The target is a methylated-DNA–protein-cysteine methyltransferase from Bacillaceae, a member of a family that repairs alkylated DNA by moving the alkyl group onto one of its own cysteines. The binder is a 74-residue minibinder. All structures and binding effects described here are calculated; none has been measured.

Target sequence: MRNTENVYWGSLNHQGWLLYAAATAKGLCCITLPNESFERLAEFVERHFPNANLEPNQAVLEPYLTELKEYLEGKRQKFTVPLDLRGTPFQMSVWKSLLQISYGQWATYSDIAASIGRPSAVRAVGAAIGANPVPFVVPCHRVIGKGGKLTGYRGGLDVKSALLKLENVRIPPSP

Starting binder sequence: DEEEELEERLLGVIEDFEKQVEKGTADKKEFIKALEKVIKEYPDVDASIFLEGLDDIEDFAEIFRKAKKKKKKQ

Predicted complex (target, then binder):
Amino acid sequence: MRNTENVYWGSLNHQGWLLYAAATAKGLCCITLPNESFERLAEFVERHFPNANLEPNQAVLEPYLTELKEYLEGKRQKFTVPLDLRGTPFQMSVWKSLLQISYGQWATYSDIAASIGRPSAVRAVGAAIGANPVPFVVPCHRVIGKGGKLTGYRGGLDVKSALLKLENVRIPPSP
Amino acid sequence: DEEEELEERLLGVIEDFEKQVEKGTADKKEFIKALEKVIKEYPDVDASIFLEGLDDIEDFAEIFRKAKKKKKKQ
């Protein structure tokens, strides 16, 4: 039985993107996208860590935010920080599949659905991708729609396009 | 336990809808109705965790907008 759990949060401002991040003793558990407020992070923690104390602590977040900053600057292609992902069994299977998409590469929603053994669940896969608690590190932006379309992204298509451009992702033209 | 059960039930509804879309027999009203029916069977479970990402998918956005409006009226 757990009594309480500490969740610490910090922030990073990178070229006008104000990002909030949260971590437990086990690792990084949430990053907001540029269009999301601190309230989004607080709601996530309340829902997924219901007995947690949510406290500001920039020093605790510094290792995670340093890697995030390096990635956004184009100086880091691989994250080494530990993750504490919490979701439903289906969500977890989707997010683990996302982690297999290398920097600069992409997959389709159908590719992810097939990889987790549920090829008929493409839209549910999209929902789980949208529910990704740790964007950037768990690379939801690397999943592309049919025909190379940038369909749906919780952070908006501008953010998705920026991340794909940062990674020099090349999407073949439609057949 | 109830969260896992709810998720599996909702996945089933979504998978059936996706097959109906492929066959050209999909009915958006029946899909929303089926989702709502399953959610009502688990009143103590916060279904928003599972549904959180569906609003962001263009194919589903209108469906969830209508479902959210109907839920507000209740």

The site on the target combines three kinds of surface. Arginines (Arg40, Arg47, Arg118, Arg123 and Arg154) give it strong positive charge. Thr88, Pro89, Phe90 and Gln91 form a mixed, partly nonpolar strip. Ala121, Ala124, Gly126, Ala127, Gly130 and Ala131 are small residues that leave room for a partner's side chains.

The starting binder meets this surface with helix 1 and with the segment from helix 3 to helix 4. On helix 1, Glu8 and Glu15 form salt bridges with target Arg118, Glu7 and Leu11 meet Phe90, and Glu18 hydrogen-bonds to the backbone of Val122 and Arg123. Further along, Ile49 lies against Arg47 and His48, Leu54 against Ala127, and Asp59 pairs with Arg123. This binder is the first reference.

## Design 1: Glu15Lys/Lys19Gln/Glu58Ala

These swaps alter two helix 1 positions and one on helix 4. In a word, the predicted effect of Glu15Lys/Lys19Gln/Glu58Ala on binding is: worse. The reference stays as it was.

In the reference, Glu15 forms a salt bridge with target Arg118 and lies against Ser120 and Ala121. Lys19 only grazes Ser120, and Glu58 has no lasting contact. The model does not settle on a pose for the new design, so its contacts cannot be read. A likely contributor is charge: Lys15 would bring a positive group towards Arg118, where Glu15 brought a negative one.

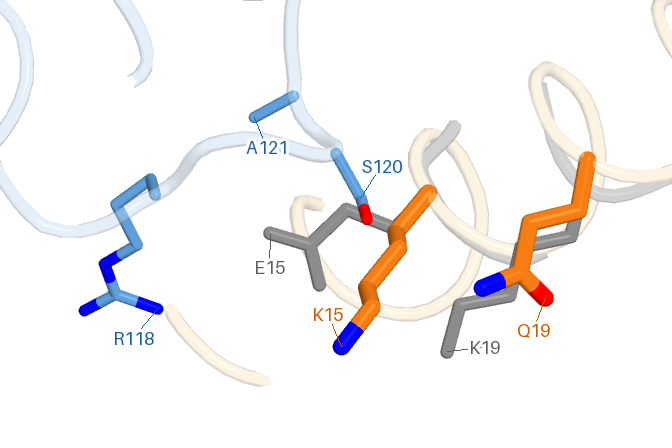
Glu15Lys and Lys19Gln near target Arg118, Ser120 and Ala121, with the old side chains in gray, the new ones in orange and the target in blue. In every panel, a dashed line is a polar contact in that particular model; the text counts only contacts that most of the models share.

## Design 2: Leu11Ile/Ile49Thr/Leu54Ile

This design is built from the same reference, with swaps on helix 1, on helix 3 and in the loop after it. Toward the target, it is predicted to be neither stronger nor weaker, and the reference is kept.

Ile11 still meets target Phe90 but loses Arg118. Thr49 keeps Arg47, while His48 and the hydrogen bond from the binder's own backbone to Gln91 are lost. Ile54 stays against Ala127. The losses carry no visible penalty, perhaps because the main nonpolar contacts, on Phe90 and Ala127, survive.

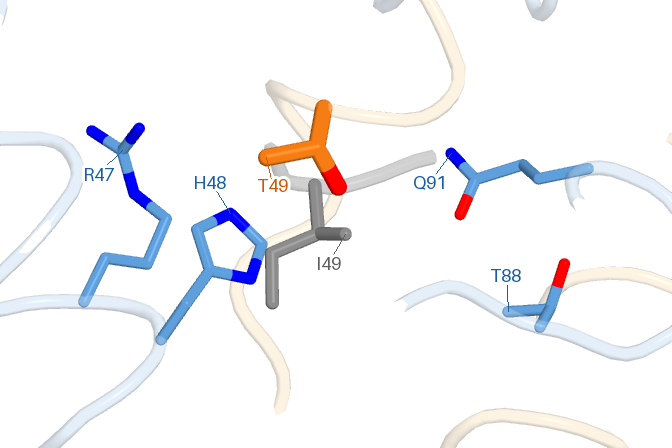
Ile49Thr beside target Arg47, His48, Thr88 and Gln91.

## Design 3: Glu4Val/Val21Asp/Ser48Glu

Two of these swaps lie on helix 1 and one on helix 3. Glu4Val/Val21Asp/Ser48Glu is, by prediction, binding-neutral, so the reference does not change.

Val4 gives up the contact Glu4 had with target Pro89. Asp21 gains a salt bridge with Arg123, which Val21 only brushed. Glu48 finds no lasting partner, although Arg47 is nearby. A new charge pair at one end may offset a lost contact at the other, but the swaps were not separated.

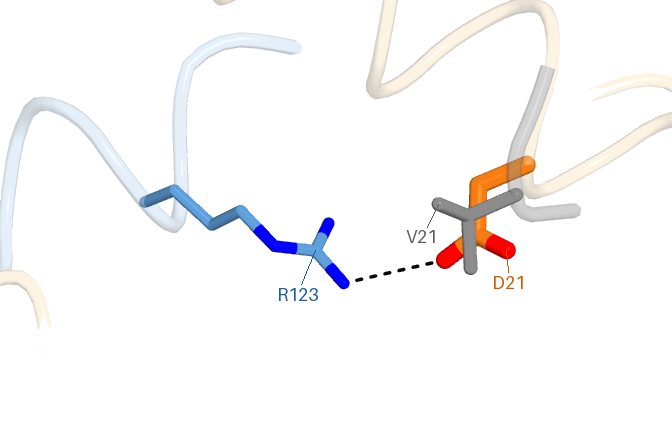
Val21Asp beside target Arg123.

## Design 4: Ile49Leu/Leu54Tyr/Asp56Gln

These swaps fall on helix 3 and the loop leading to helix 4. In a word, Ile49Leu/Leu54Tyr/Asp56Gln is predicted to be better, and by a large margin. It becomes the reference.

Leu49 keeps target Arg47 but loses His48 and the backbone hydrogen bond to Gln91. Tyr54 reaches Ala124 as well as Ala127, where Leu54 met only Ala127. Gln56 rests on Arg154, which Asp56 scarcely touched. Elsewhere, Glu18 adds a hydrogen bond to the backbone of Ala124, and Ile57 adds Ala127, while Ile14 lets go of Ala124. The larger aromatic side chain at 54 probably helps by covering more of the alanine surface, though the gain belongs to the three swaps together.

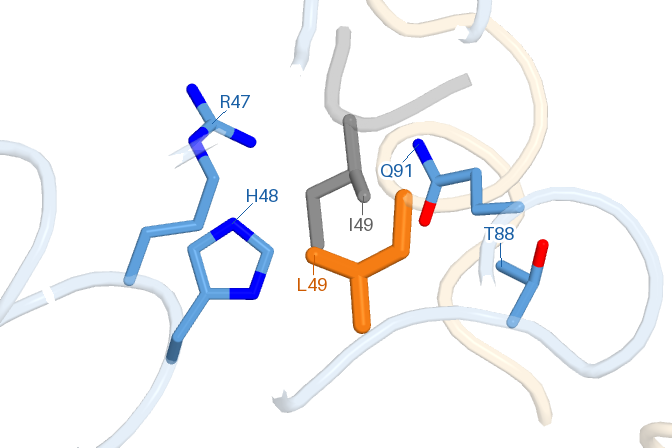
Ile49Leu beside target Arg47, His48, Thr88 and Gln91.

## Design 5: Glu18Lys/Phe50Val/Phe60Thr

Built from the new reference, this design changes helix 1, helix 3 and helix 4. Toward the target, it is predicted to be the weaker binder, by a wide margin. The reference is unchanged.

Glu18 touches target Ala121 and Arg123, and its side chain hydrogen-bonds to the backbone of Val122, Arg123 and Ala124. Phe50 lies on Thr88 and Phe60 on Arg123. No dependable pose emerges once all three are replaced. Lys18 would place positive charge close to Arg123, a plausible part of the problem.

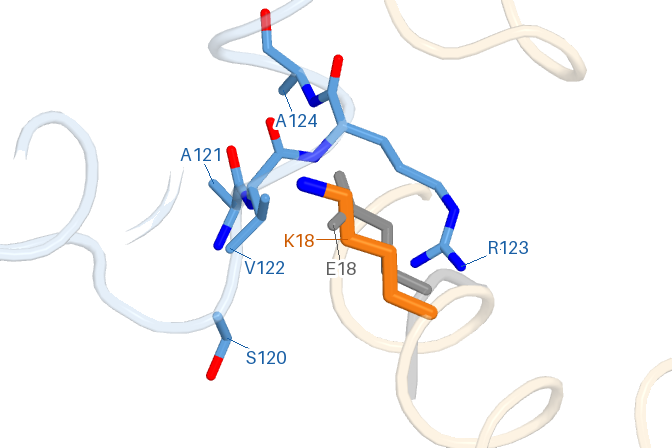
Glu18Lys laid onto the earlier design's pose, beside target Ser120, Ala121, Val122, Arg123 and Ala124.

## Design 6: Glu4Val/Leu11Asp/Phe50Asn

Helix 1 is altered twice here, and helix 3 once. Glu4Val/Leu11Asp/Phe50Asn is a predicted loss for binding, and a large one. The reference stands.

Leu11 sits on target Phe90 and Arg118, Phe50 on Thr88, and Glu4 just reaches Pro89. The modelled complex becomes too uncertain to show what replaces them. Asp11 could in principle suit Arg118, but it would also set a charged group against the aromatic Phe90, which probably costs more.

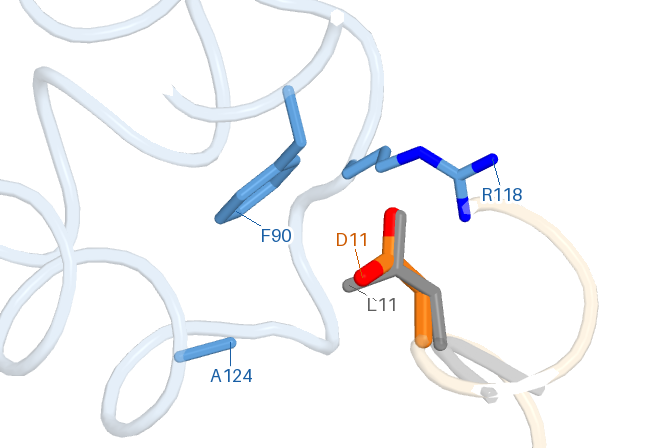
Leu11Asp laid onto the earlier design's pose, beside target Phe90, Arg118 and Ala124.

## Design 7: Glu7Ile/Lys19Glu/Ile57Val

Two swaps are on helix 1 and the third is in the loop before helix 4. In a word, Glu7Ile/Lys19Glu/Ile57Val is expected to be worse, and markedly so. It is not carried forward.

The side chain of Glu7 hydrogen-bonds to target Thr88 and to the backbone of Phe90, and lies against both residues. Ile57 covers Arg123, Gly126 and Ala127, whereas Lys19 makes only slight contact with Ser120. The new placement is unresolved. Isoleucine's side chain cannot form hydrogen bonds, so Glu7's polar links would be lost.

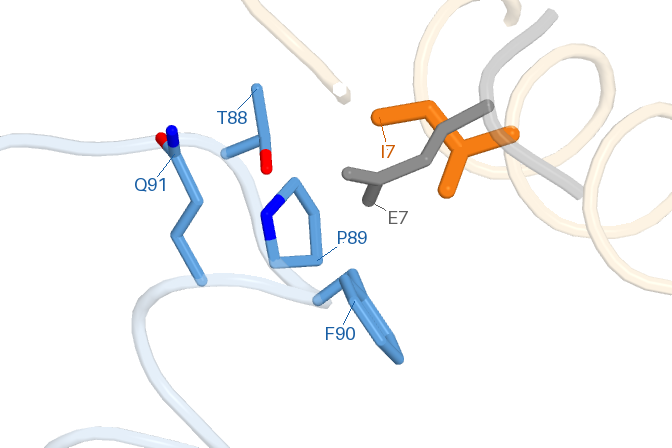
Glu7Ile beside target Thr88, Pro89, Phe90 and Gln91.

## Design 8: Glu8Gln/Glu18Asp/Leu49Ile

This design again starts from the reference, with two conservative swaps on helix 1 and one on helix 3. Toward the target, it is predicted to be the weaker binder, and the reference remains.

Gln8 replaces a salt bridge to target Arg118 with an uncharged hydrogen bond. Asp18 pairs with Arg123 but loses the hydrogen bonds to the backbone of Val122, Arg123 and Ala124. Ile49 moves from Arg47 to His48 and regains the backbone hydrogen bond to Gln91. Aspartate is shorter than glutamate, which may explain the lost reach at 18.

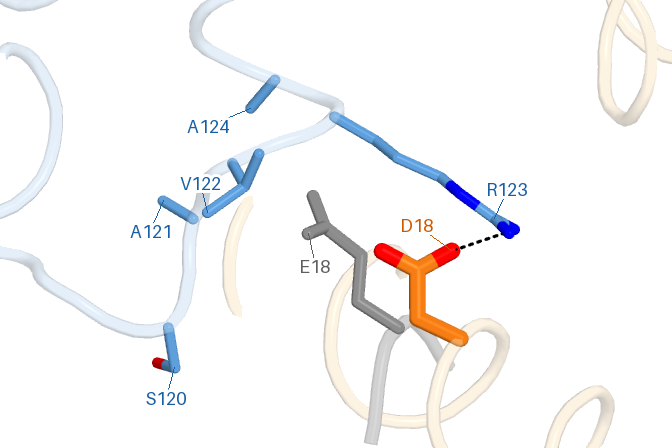
Glu18Asp beside target Ser120, Ala121, Val122, Arg123 and Ala124.

## Design 9: Gln56Asp/Asp59Glu

One swap is in the loop and the other on helix 4. Gln56Asp/Asp59Glu is a predicted loss for binding, again a large one. The reference holds.

Asp56 loses the contact Gln56 made with target Arg154. Glu59 has no lasting contact, although Asp59 had both packed against Arg123 and formed a salt bridge with it. Ile57 also lets go of Arg123. Opposite charge alone evidently does not secure Arg154; aspartate's shorter side chain may be the reason.

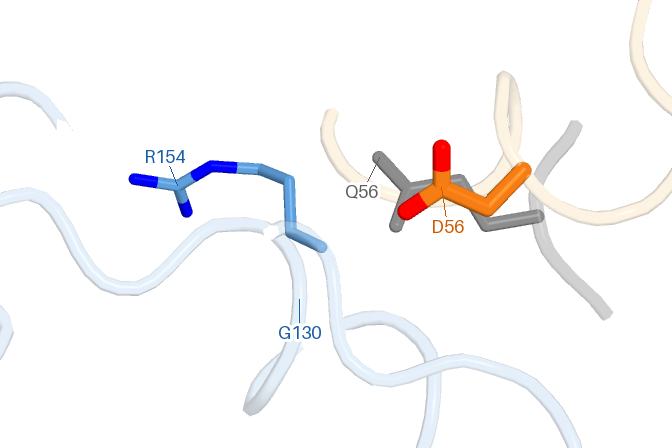
Gln56Asp beside target Gly130 and Arg154.

## Design 10: Phe50Ile/Asp59Glu

Asp59Glu returns, this time with a helix 3 swap. In a word, Phe50Ile/Asp59Glu is predicted to be better. It becomes the reference.

Ile50 stays on target Thr88, and Glu59 keeps both the packing and the salt bridge with Arg123. Glu4 now rests on Pro89, and the backbone of Leu49 hydrogen-bonds to Gln91. Both swaps preserve the character of the side chain, nonpolar at 50 and negative at 59, which probably lets the existing contacts persist. Neither can be credited alone.

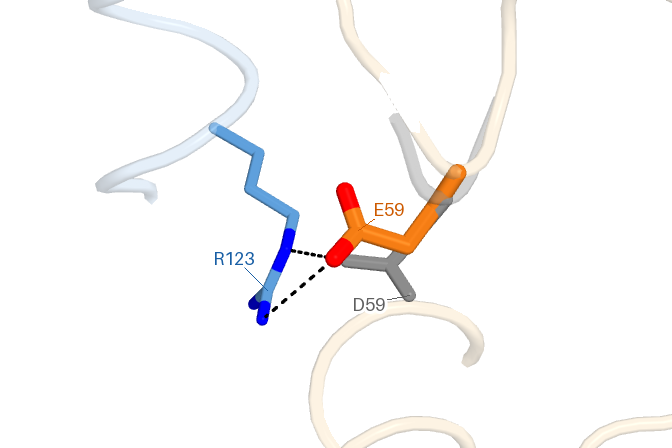
Asp59Glu beside target Arg123.

## Design 11: Leu49Glu/Gly53Met

Built from the updated reference, this design changes helix 3 and the following loop. Toward the target, it is predicted to be much the weaker binder. The reference is retained.

Glu49 merely skims target Arg47, His48 and Gln91, where Leu49 had a firm hold on Arg47 and a backbone hydrogen bond to Gln91. Met53 does gain contact with Gln91, Ala127 and Ala128. Meanwhile Glu52 loses His48 and Ala131, and Gln56 loses Arg154. Methionine is far bulkier than glycine and may disturb its neighbours.

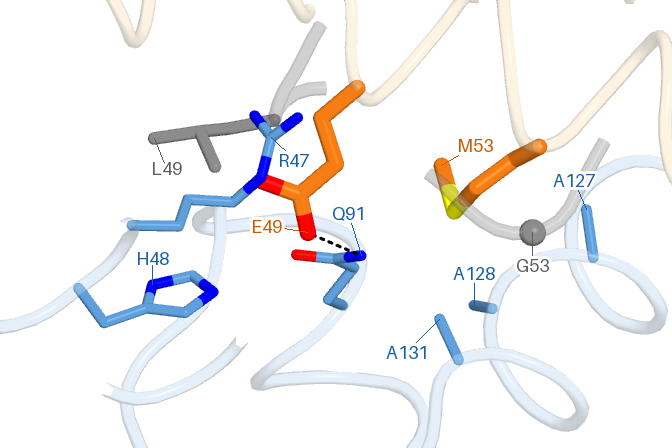
Leu49Glu and Gly53Met beside target Arg47, His48, Gln91, Ala127, Ala128 and Ala131.

## Design 12: Leu11Met/Glu22Ala

Both swaps are on helix 1. Leu11Met/Glu22Ala is a large predicted loss for binding, and the reference does not move.

Met11 keeps target Phe90 and trades Arg118 for Ala124. Ala22 cannot replace the salt bridge Glu22 made with Arg123. Leu49 gains His48, but Glu15 loses Ser120, Ile57 loses Gly126, and Glu59 no longer packs on Arg123. The missing negative charge at 22 is a reasonable suspect, though not an isolated one.

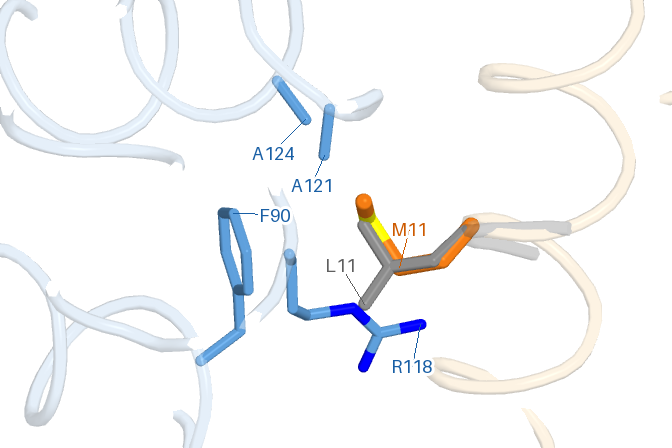
Leu11Met beside target Phe90, Arg118, Ala121 and Ala124.

## Design 13: Glu15Thr/Glu52Val/Ile57Asn

One swap is on helix 1 and two are in the loop region. In a word, Glu15Thr/Glu52Val/Ile57Asn is predicted to be worse, by a wide margin. The reference is kept.

Glu15 pairs with target Arg118. Glu52 pairs with Arg47, hydrogen-bonds to His48 and lies on Ala131. Ile57 covers Arg123, Gly126 and Ala127. With all three changed, the model gives no reliable placement. Two negative charges facing arginines are gone, which probably matters.

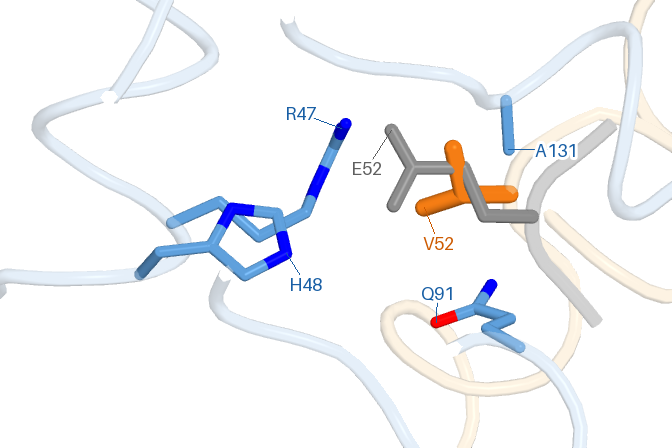
Glu52Val beside target Arg47, His48, Gln91 and Ala131.

## Design 14: Val21Leu/Asp55Glu/Ile63Ala

These swaps lie on helix 1, in the loop and on helix 4. Toward the target, this design is predicted to be the stronger binder. It becomes the reference.

Leu21 settles against target Arg123, which Val21 only grazed; leucine's greater length may be why. Residues 55 and 63 have no lasting target contact before or after, so any contribution from them is unexplained. Leu49 gains His48, while Gln56 loses Arg154.

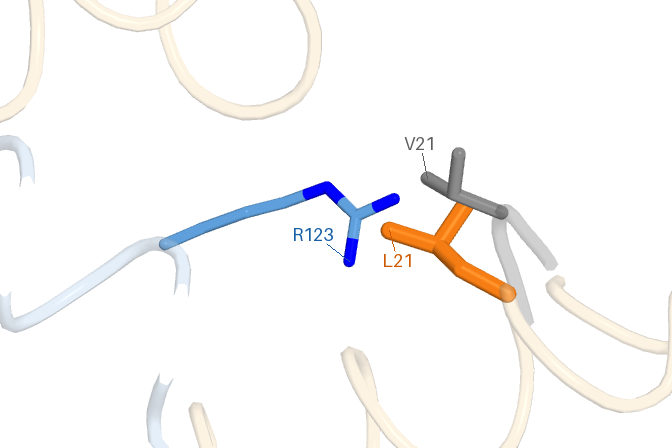
Val21Leu beside target Arg123.

## Design 15: Val38Ala/Asp46Asn

One swap is on helix 2, the other in the loop before helix 3. Val38Ala/Asp46Asn is a large predicted loss for binding. The reference stays.

Neither position has a lasting target contact, before or after, so the contacts do not explain the result. An effect on the binder's own fold is possible but not shown.

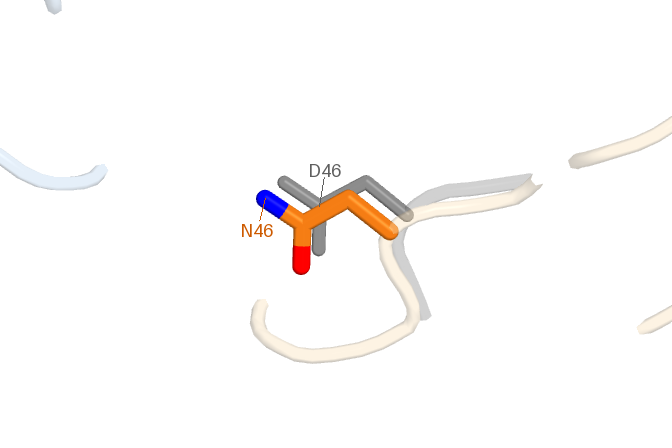
Asp46Asn, with no target residue close enough to be drawn.

## Design 16: Lys28Gln/Lys33Ala/Asp46Asn

Asp46Asn appears again, now with two helix 2 swaps. In a word, Lys28Gln/Lys33Ala/Asp46Asn is predicted to be worse. The reference is unchanged.

All three residues lack steady target contacts in both versions. The swaps change the binder's charge, but the interface offers no account of the loss.

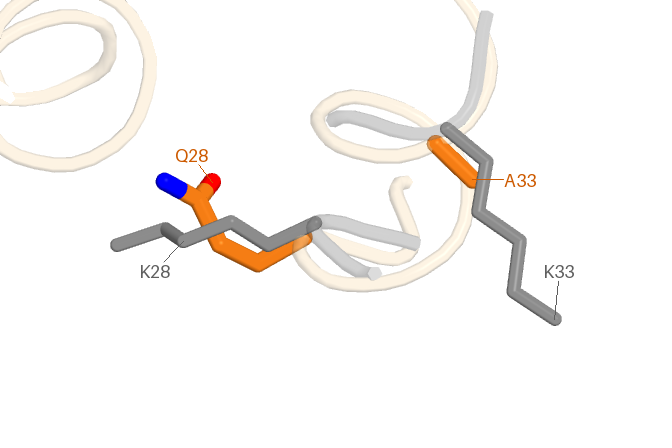
Lys28Gln and Lys33Ala, with no target residue close enough to be drawn.

## Design 17: Tyr54Met/Ile57Leu/Glu59Asp

This design alters the loop and the helix 4 position that faces target Arg123. Toward the target, it is predicted to be much the weaker binder, and the reference holds.

Met54 still touches Ala124 and Ala127. Leu57 keeps Arg123 and Ala127 but loses Gly126. Asp59 retains its salt bridge with Arg123 without the packing, and Glu18 loses its own salt bridge there. Weaker engagement of Arg123 may contribute, but the contact changes look modest beside so large a loss.

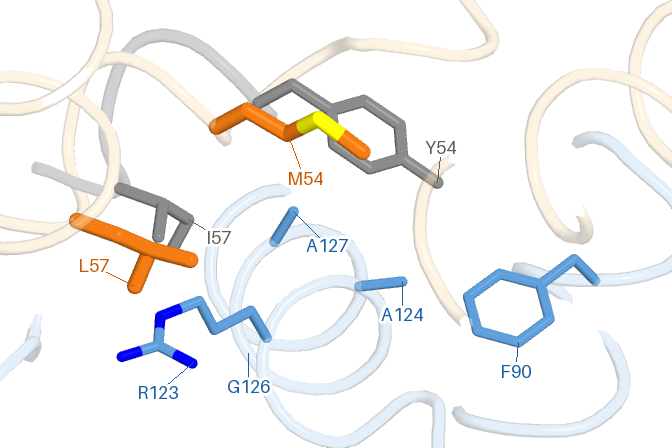
Tyr54Met and Ile57Leu beside target Phe90, Arg123, Ala124, Gly126 and Ala127.

## Design 18: Tyr54Lys/Glu59Asp

Glu59Asp recurs, with a different swap at 54. Tyr54Lys/Glu59Asp is a predicted loss for binding, and a large one. It does not replace the reference.

Tyr54 lies on target Ala124 and Ala127, and Glu59 both packs on and pairs with Arg123. The new design has no trustworthy pose. Lysine lacks the aromatic ring and adds a positive charge beside small nonpolar residues, which is probably unfavorable.

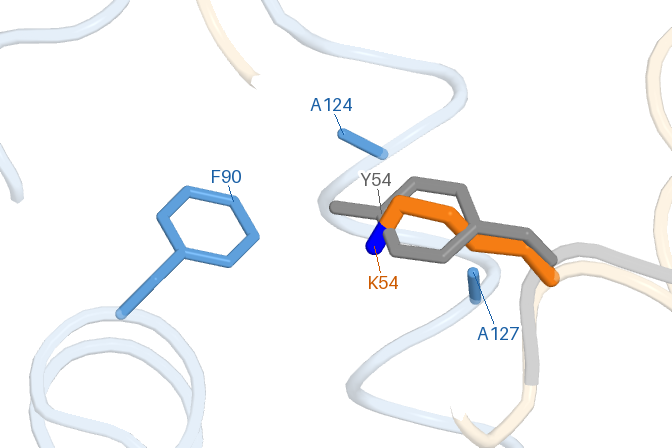
Tyr54Lys beside target Phe90, Ala124 and Ala127.

## The final reference

The best design is the one that introduced Val21Leu/Asp55Glu/Ile63Ala, on top of the swaps carried forward earlier. It is predicted to bind far better than the starting binder, with a confidently modelled interface.

Final binder sequence: DEEEELEERLLGVIEDFEKQLEKGTADKKEFIKALEKVIKEYPDVDASLILEGYEQIEEFAEAFRKAKKKKKKQ

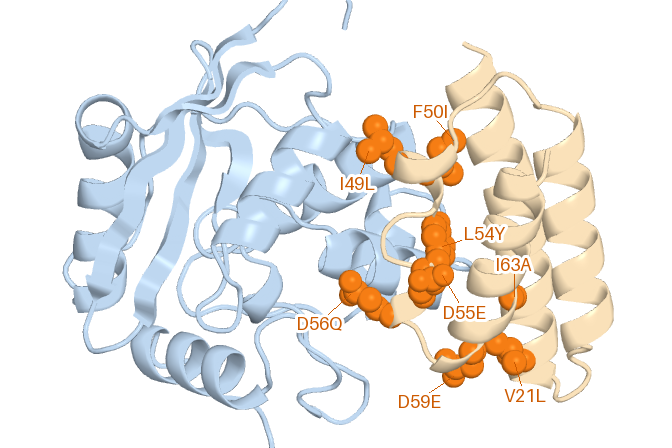
The whole final complex, with the target in pale blue, the binder in pale orange and the side chains that differ from the start as orange spheres.

## What this target wants from a binder

The predictions favor a binder that answers the target's arginines with negative charge. Glu8 and Glu15 serve Arg118, Glu52 serves Arg47, and Glu18 and Glu59 serve Arg123. Length seems to matter as well: Glu18 also reaches the backbone of Val122, Arg123 and Ala124, and the shorter aspartate loses those bonds. At 59 the case is less certain, since glutamate appears in both a losing and a winning design.

Between the charges, the predictions favor nonpolar side chains: Leu11 on Phe90, Ile57 on Arg123, Gly126 and Ala127, and Leu21 on Arg123. Leucine at 49 is present in the best designs, while glutamate there accompanies a large loss. At 54, tyrosine suits the surface of Ala124 and Ala127; methionine and lysine both appear in much weaker designs. Glu7 is the polar exception on the Phe90 strip, holding Thr88 and the backbone of Phe90.

What to avoid, on this evidence, is positive charge near Arg118 or Arg123, charge in place of Leu11 or Leu49, and the loss of several acidic residues at once. Positions away from the interface also deserve care, because both designs carrying Asp46Asn are predicted to be weaker for reasons the contacts do not reveal. Most swaps were tested in groups, so these remain preferences to test one at a time, not settled rules.